# A nanobody against a Gammaproteobacteria SRPBCC family protein

The surface covered by the starting nanobody combined a helical face, a largely hydrophobic group of strand residues with one glutamate among them, and the loops alongside. It belonged to an SRPBCC family protein from a Gammaproteobacteria bacterium.

Target sequence: MQSIRLEQELACPASAVWEIVSDVCRSDWVPMVDAIALDGDVRSFEMAGVGSIQERILEVDHDALRLRYSAISTPANIEHHLATICIVPDGDSCVLQWTTEIAPDQYADTVRGGMQLSIAELRKVLEP

Starting nanobody: QVQLAETGGGLVQPGGARTLSCAASESVSRFSSMGWYRQAPGKPRELVAEINFDGSTKYGDSLKGRFTISRDNAANTVNLQMNNLAPEDTALYYCNANLGAYGVVVDYWGQGTQVTVSS

The two are predicted to dock like this:
């Protein structure tokens, strides 16, 4: 099992970032995904080239600005996946903290890459 | 579907220089990495250069610092500057892009552009 942690300073208020992150069906910042469907606590989507993904939303804490979720159905044989996004306010700016636990270890690079690309897309959505 | 288009190939004299460009149907900043591979007749495809999302680069062993990869977000291209070209650099040059997610690596390939170094 690997634990991947990324931090990104964002030049916008934490509330602006959290509005996007907490909307768990919002796909405009998710690479290669056009639409996300939610049924109960499970979101489902097709990721171009990768296949069908289902994730369970474990926590949306609007006070802590924390989202937790886990992949539960994936094309690759993932043994463990647990992701946490926290938005930490810093005046008129904020820090996005993203941690993902992944097993087997050989999948860590694909997960880190996906997280980095998602941060880049999020920044584009936030940019004037 | 992601499409990659290479330009800049052609005939060049030994010692010459050439820039190859790869345009993508998606923003070039959306991929985990983009790069260039080449294949000479009768040889396996080999890495020429790769640029990662974070801007870090990696080069094939045989290139000895003659080639430089860069990403131009404004032009939406990934470019390969080739200097001091020699006949052994004659090959079909392919643009590659990949996206990694959920344990899956998705590779996209262009059709290739021919670079021929005359003797």
């Amino acid at each position: 099992m690997q634990s991947i942690r990324l931090e990104q300073e964002l030049a916008c208020p934490a509330s602006a970032v959290w509005e996007i992150v907490s909307d768990v069906c919002r796909s405009d910042w998710v690479p290669m995904v056009d639409a996300i469907a939610l049924d109960g606590d499970v979101r489902s989507f097709e990721m171009a080239g990768v296949g069908s993904i289902q994730e369970r939303i474990l926590e949306v804490d609007h006070d802590a600005l924390r989202l937790r979720y886990s992949a539960i159905s994936t094309p690759a044989n993932i043994e463990h996946h647990l992701a946490t996004i926290c938005i930490v306010p810093d005046g008129d700016s904020c820090v996005l903290q993203w941690t993902t636990e992944i097993a087997p270890d050989q999948y860590a690079d694909t997960v880190r890459g996906g997280m980095q690309l998602s941060i880049a897309e999020l920044r584009k959505v936030l940019e004037p | 579907q992601v499409q990659l288009a290479e330009t800049g190939g052609g005939l060049v004299q030994p010692g010459g220089a050439r820039t190859l460009s790869c345009a993508a149907s998606e923003s070039v900043s959306r991929f985990s990495s983009m790069g260039w591979y080449r294949q000479a007749p009768g040889k396996p495809r080999e890495l020429v250069a790769e640029i990662n999302f974070d801007g870090s680069t990696k080069y094939g062993d045989s290139l000895k610092g003659r080639f430089t990869i860069s990403r131009d977000n404004a032009a939406n291209t990934v470019n390969l500057q080739m200097n001091n070209l020699a006949p052994e650099d004659t090959a079909l040059y392919y643009c590659n892009a990949n996206l990694g997610a959920y344990g899956v690596v998705v590779d996209y390939w262009g059709q290739g552009t021919q670079v021929t170094v005359s003797s």

Residues are numbered sequentially along each chain, not by an antibody scheme. Every effect came from comparing modelled interfaces, so structures and outcomes alike were computed, not measured.

At the start, the binder's CDR1 met target Glu121 and Lys124, and its CDR2 Phe53 lay against Gln116, Leu117 and Ala120. CDR3 reached from target Thr110 across to Met47, Val50 and Glu55. Each step was made on the template, meaning the best design up to that point, and compared with it.

## CDR3 at target Gly49 and Val50

Step 1 was V106N in CDR3: a worse binder, by prediction. The binder's valine had rested against target Gly49 and Val50, and the asparagine variant could not be placed reliably. An amide was probably a poor substitute for a compact, branched side chain on this nonpolar patch. The template kept Val106.

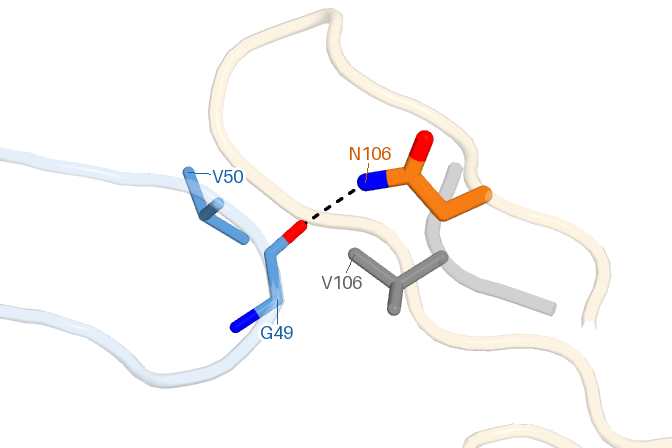
V106N beside target Gly49 and Val50, with the old side chain in gray, the new one in orange and target residues in blue. The close-ups each come from a single predicted structure, whose polar contacts are dashed; the text follows the consensus of the predictions, so the two can differ.

With V106K in step 2, predicted affinity fell steeply. Again no dependable binding arrangement emerged. Lysine is long and charged, and neither target Gly49 nor Val50 offered an opposite charge. Both results suggested a site suited to a short, branched residue, and the starting design remained the template.

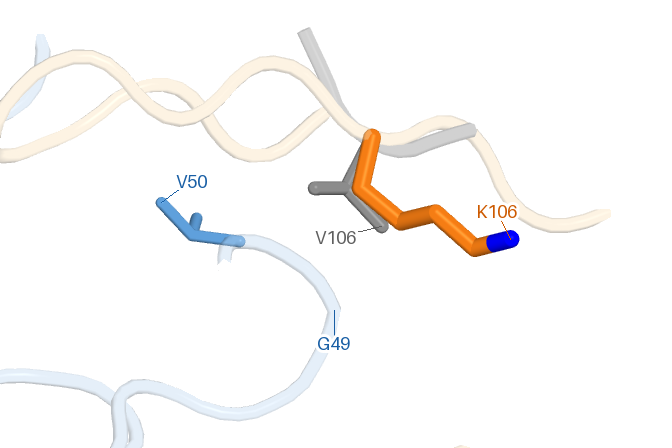
V106K laid onto the template's pose, near target Gly49 and Val50.

## The helical face and its CDR1 flank

When G100R was introduced into CDR3 in step 3, the computed verdict was a large improvement. Glycine had only grazed target Thr110, Gly113 and Gly114. Arginine packed against Thr110, and its backbone formed a hydrogen bond with that of Gly114.

The rest of the loop adjusted too. Binder Leu99 reached target Val50, while binder Tyr102 gained Phe45 and gave up packing against Glu55, Thr74 and Ile78. With no salt bridge from the arginine, the benefit plausibly came from added packing and a less flexible loop seated against the helix. G100R entered the template.

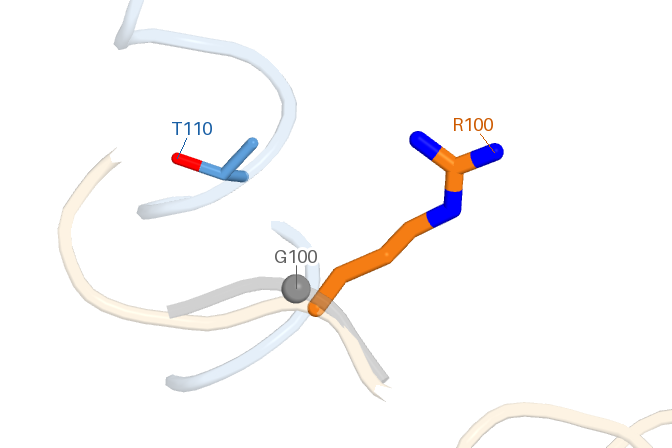
G100R with target Thr110.

Taken together, E26D and R30W in CDR1 and G103D in CDR3, the mutations of step 4, appeared to disfavor modelled binding strongly. In the template, binder Glu26 lay against target Met32, Arg30 formed a salt bridge with target Glu121, and the Gly103 backbone hydrogen-bonded to target Thr110. The variant had no trustworthy pose. It shortened one side chain, removed a positive charge and put an acid in place of a glycine, but the effects could not be separated. None was kept.

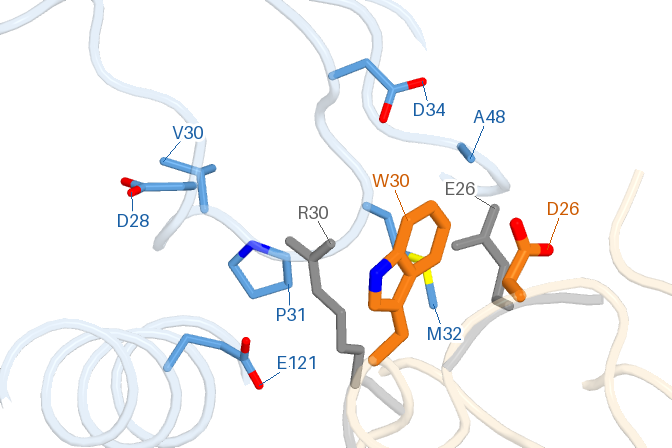
R30W and E26D laid onto the template's pose, with target residues including Pro31, Met32, Asp34 and Glu121.

## The strand pocket

Step 5, Y102T in CDR3, amounted to a severe downgrade in predicted binding. The binder's tyrosine had nestled among target Phe45, Met47, Ile53 and Ala71 and formed a hydrogen bond with Glu55. With threonine, the complex could not be modelled with confidence. Threonine also carries a hydroxyl, but it was presumably too short to fill the pocket or deliver that group to the glutamate. Tyr102 stayed.

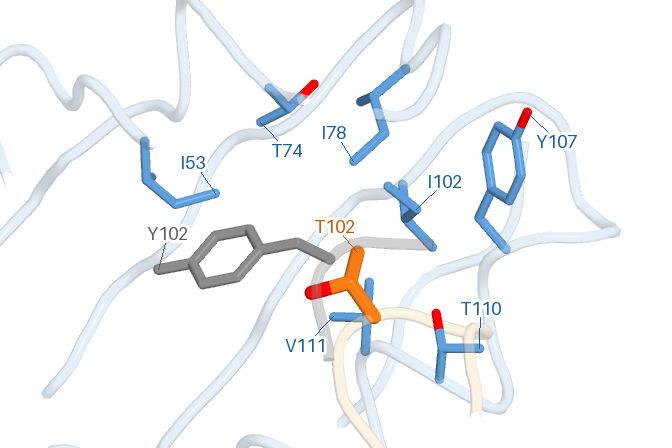
Y102T laid onto the template's pose, with target residues including Ile53, Thr74, Ile78 and Tyr107.

## CDR1 opposite target Glu121

Step 6 made R30W alone in CDR1: a much worse binder, as computed. The arginine's salt bridge to target Glu121 gave way to tryptophan packing against Pro31 and Met32. In CDR3, binder Ala101 lost target Met47 and binder Val106 lost Gly49. The bulky ring may have both abandoned the glutamate and nudged the nanobody out of register. It was not carried forward, and it could have been enough to explain step 4.

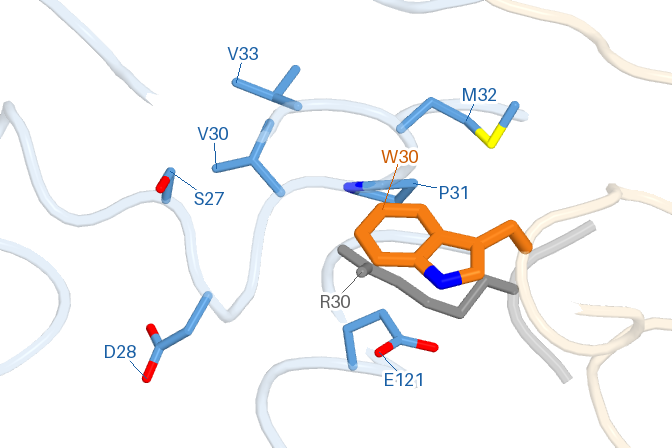
R30W with target residues including Pro31, Met32 and Glu121.

## CDR3 around target Thr110

With G103F in step 7, affinity for the target was expected to decrease. The glycine's backbone hydrogen bond to target Thr110 disappeared, and phenylalanine spread across Val50, Thr74, Pro75, Ala76, Ile78 and Tyr107. Binder Tyr102 gained packing against target Glu55 and His81, and binder Val105 against Thr110, but Leu99 lost target Val50 and Arg100 lost its packing on Thr110.

A broader hydrophobic footprint did not pay here, possibly because the loop needed a backbone shape that glycine adopts most easily. The template kept Gly103.

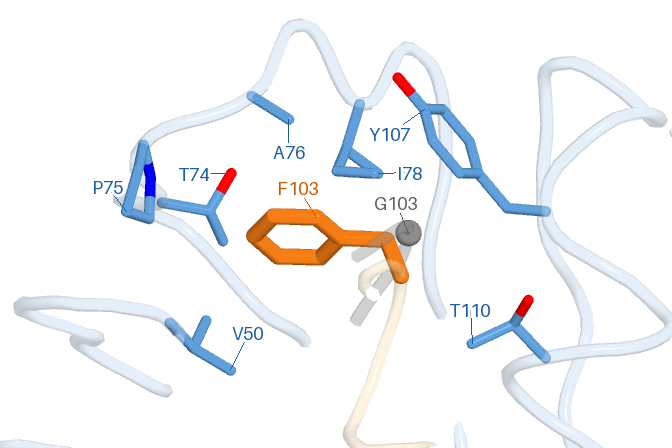
G103F with target Val50, Thr74, Pro75, Ala76, Ile78, Tyr107 and Thr110.

When V105T was introduced into CDR3 in step 8, the predicted verdict was essentially no change. Both residues merely brushed target Thr110, although binder Tyr102 regained packing against Glu55. Threonine has nearly the shape of valine, and its hydroxyl probably mattered little at so peripheral a position. The template was unchanged.

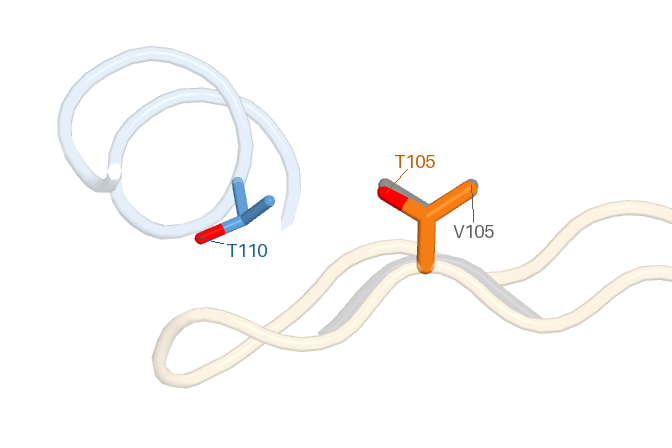
V105T beside target Thr110.

Taken on its own, G103K in step 9 appeared to disfavor computed binding heavily. Where the binder's glycine had hydrogen-bonded to target Thr110 through its backbone, lysine left no credible pose to inspect. Aromatic and basic replacements had now both fared badly, as had the combination containing aspartate. That pointed to a need for glycine's small size or backbone freedom, and Gly103 was retained.

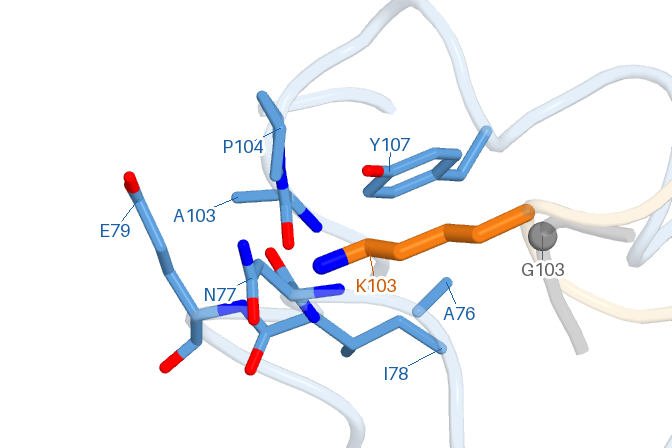
G103K laid onto the template's pose, with target residues including Ala76, Ile78, Glu79 and Tyr107.

## Target Gly113 and the pocket rim

Step 10, S32N in CDR1, was an upgrade to predicted binding. Serine had scarcely reached target Leu117, whereas asparagine formed a hydrogen bond with the backbone of target Gly113. A glycine leaves the helix backbone exposed, and the longer amide side chain seemed well sized to exploit that opening. S32N joined G100R in the template.

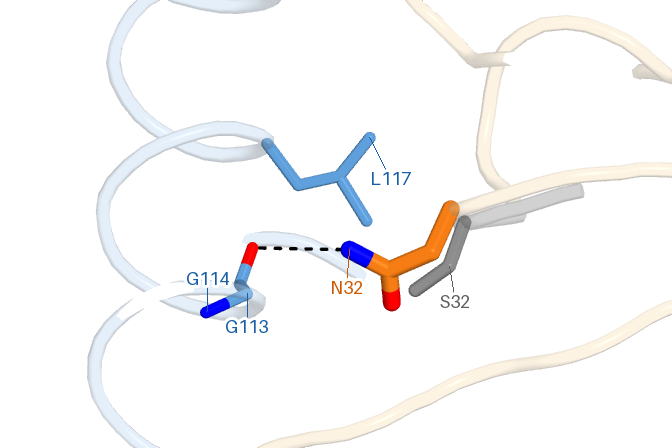
S32N with target Gly113, Gly114 and Leu117.

Step 11 was V104I in CDR3: no real change in modelled binding. Valine had contacted target Val50 and Pro75, and isoleucine kept only Val50. Elsewhere, binder Ala101 gained a backbone-to-backbone hydrogen bond with target Thr110, and binder Tyr102 picked up Ile78. Either branched hydrophobic residue apparently served at this rim, and Val104 stayed.

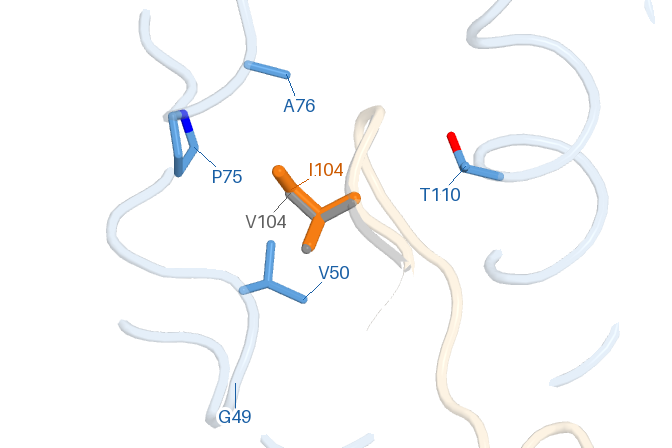
V104I with target Gly49, Val50, Pro75, Ala76 and Thr110.

With Y102F in step 12, predicted affinity dropped sharply. The binder's tyrosine had been surrounded by target Phe45, Met47, Ile53, Ala71 and Thr74, with a hydrogen bond to Glu55. Phenylalanine removed only the hydroxyl, yet no reliable pose was found. A ring without it might leave the glutamate shielded from water and short of a partner. Together with step 5, this suggested that the pocket needed both the ring and the hydroxyl at its tip. The template kept tyrosine.

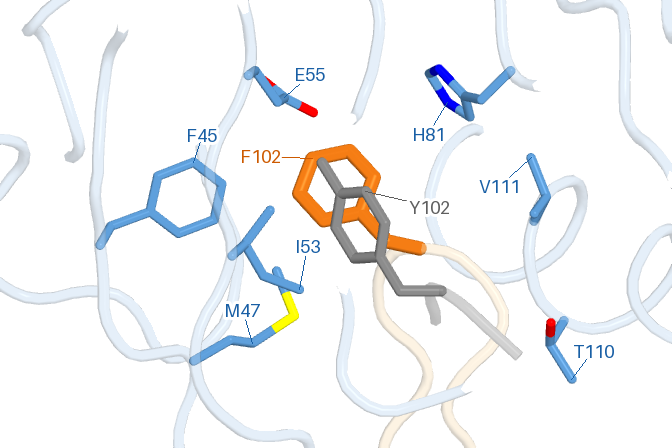
Y102F laid onto the template's pose, with target residues including Phe45, Met47, Ile53, Glu55 and His81.

## The Met32 loop and its neighbors

When R30H in CDR1 and L99F and V106T in CDR3 were introduced together in step 13, the computed verdict was improvement. By then binder Arg30 made only glancing contact with target Met32, Leu117 and Glu121. Histidine packed against Pro31, Met32 and Glu121, perhaps fitting where the larger tryptophan had been disruptive.

At binder position 99, leucine had contacted target Met32, while phenylalanine spanned Met32, Met47, Val50 and Leu117. Binder Thr106 kept valine's branched shape and its contact with target Gly49, and added a hydrogen bond to that backbone, so some polarity was evidently acceptable there. Binder Tyr108 also bonded to the Gly49 backbone, Ser29 bonded to target Glu121, and Tyr102 gained packing against Ile78. No single mutation could be credited, and all three entered the template.

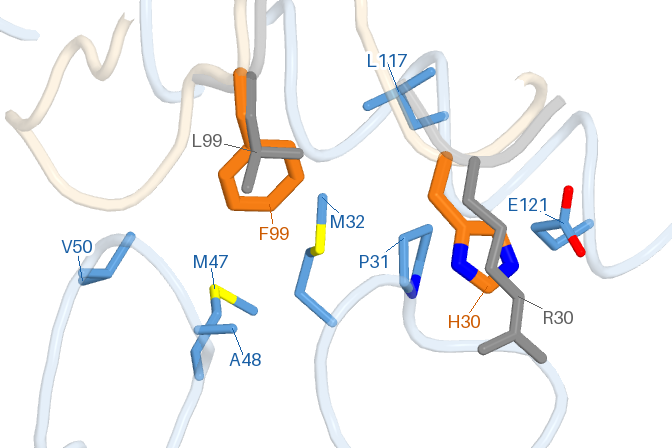
L99F and R30H with target residues including Pro31, Met32, Met47, Val50, Leu117 and Glu121.

Taken on its own, S29D in CDR1, step 14, appeared neutral for predicted binding. Serine had hydrogen-bonded to both target Glu121 and Lys124. Aspartate packed against Lys124 and formed a salt bridge with it, but also brought a negative charge close to Glu121. Attraction and repulsion may have cancelled, and Ser29 remained.

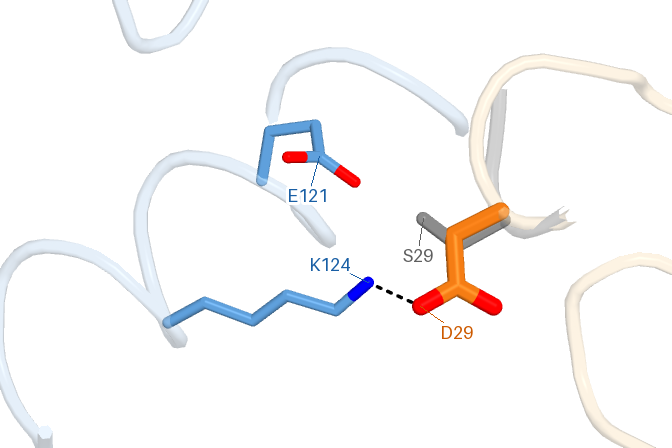
S29D with target Glu121 and Lys124.

Step 15 combined S29I and N32L in CDR1 with R100L in CDR3, a major downgrade to modelled binding. Binder Ile29 touched target Lys124 but lacked serine's hydrogen bonds. Leu32 lost asparagine's bond to target Gly113 and its packing there, and only skimmed Leu117. Leu100 still met target Thr110 but lacked the backbone bond to Gly114.

Binder Phe99 gained a contact with target Pro31. Losing polar contacts all along the helix probably outweighed that, although each mutation's share was unknown. The template was left as it stood.

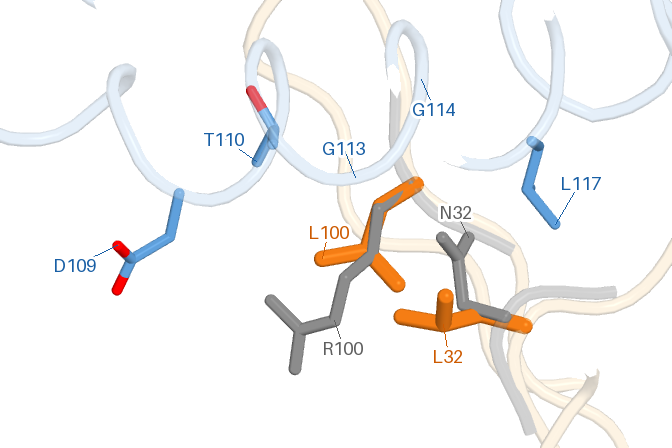
R100L and N32L with target Asp109, Thr110, Gly113, Gly114 and Leu117.

Step 16 was F31M in CDR1: about the same binding, by prediction. Both side chains lay against target Met32, which suggested that hydrophobic bulk sufficed and aromaticity was optional. Phe31 was kept.

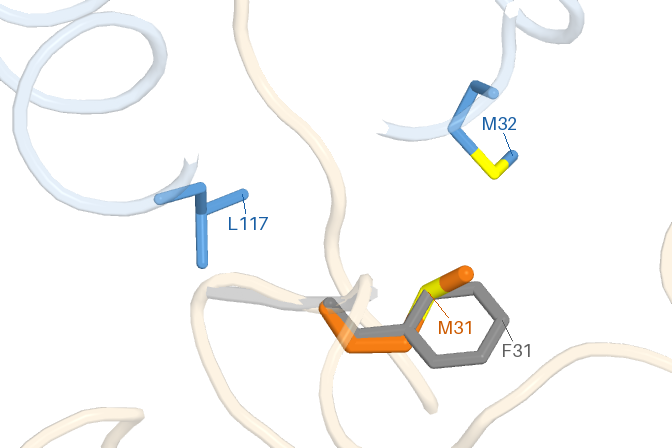
F31M with target Met32 and Leu117.

With E26A and F31G in CDR1 and Y108S in CDR3, step 17, expected affinity decreased greatly. Binder Glu26 and Phe31 had both packed against target Met32, which their smaller replacements hardly reached. Ser108 lost tyrosine's hydrogen bond to the target Gly49 backbone and found no lasting contact.

Binder Ser29 also lost its bond to target Lys124, and His30 came away from Pro31 and Glu121. New contacts formed from binder Val2 to target Met32, Ser27 to Asp34 and Phe99 to Pro31, but apparently did not compensate. The trimming seemed to loosen the interface, though no one mutation could be blamed, and none was adopted.

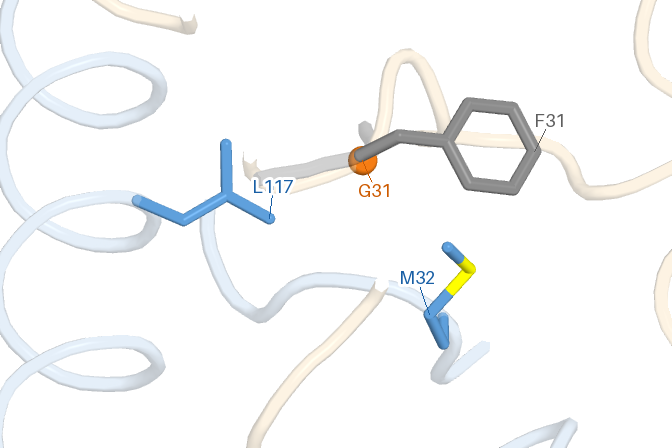
F31G with target Met32 and Leu117.

## The whole interface

The best design was the template from step 13, carrying R30H, S32N, L99F, R100 from G100R, and V106T. Its predicted binding was far better than that of the start, and its interface was modelled with confidence.

Final nanobody: QVQLAETGGGLVQPGGARTLSCAASESVSHFNSMGWYRQAPGKPRELVAEINFDGSTKYGDSLKGRFTISRDNAANTVNLQMNNLAPEDTALYYCNANFRAYGVVTDYWGQGTQVTVSS

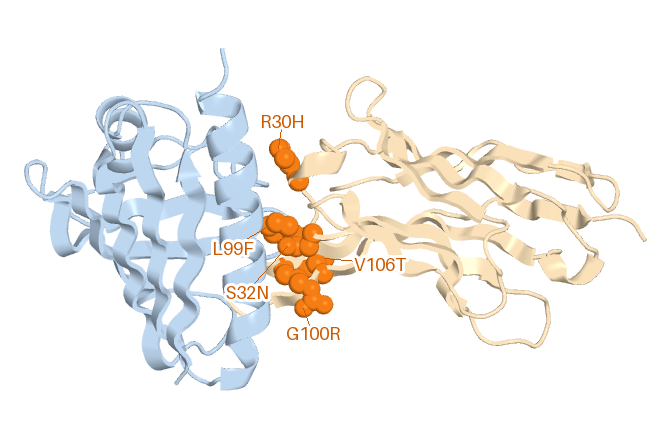
The final complex, with the target in pale blue, the binder in pale orange and side chains that differ from the start as orange spheres.

In CDR3, the predictions favored tyrosine at binder position 102, with its ring in the strand pocket and its hydroxyl at target Glu55, followed by glycine at 103. Along the target helix they favored binder Arg100 against Thr110 and Gly114, and Asn32 reaching the Gly113 backbone. These four positions had the clearest support from single mutations.

As a group, the predictions also favored binder His30 by the target's Met32 loop, Phe99 across the hydrophobic patch, and a small, branched Thr106 at target Gly49. Binder Glu26, Phe31 and Tyr108 looked worth preserving, and CDR2 Phe53 still met the helix but was never varied. There was latitude for serine or aspartate at 29, phenylalanine or methionine at 31, valine or isoleucine at 104, and valine or threonine at 105.

The predictions argued against losing the ring or hydroxyl at 102, adding bulk at 103, placing tryptophan at 30, or putting asparagine or lysine at 106. They also disfavored replacing the helix-facing polar residues together with hydrophobic ones, or jointly trimming the side chains that covered target Met32 and Gly49.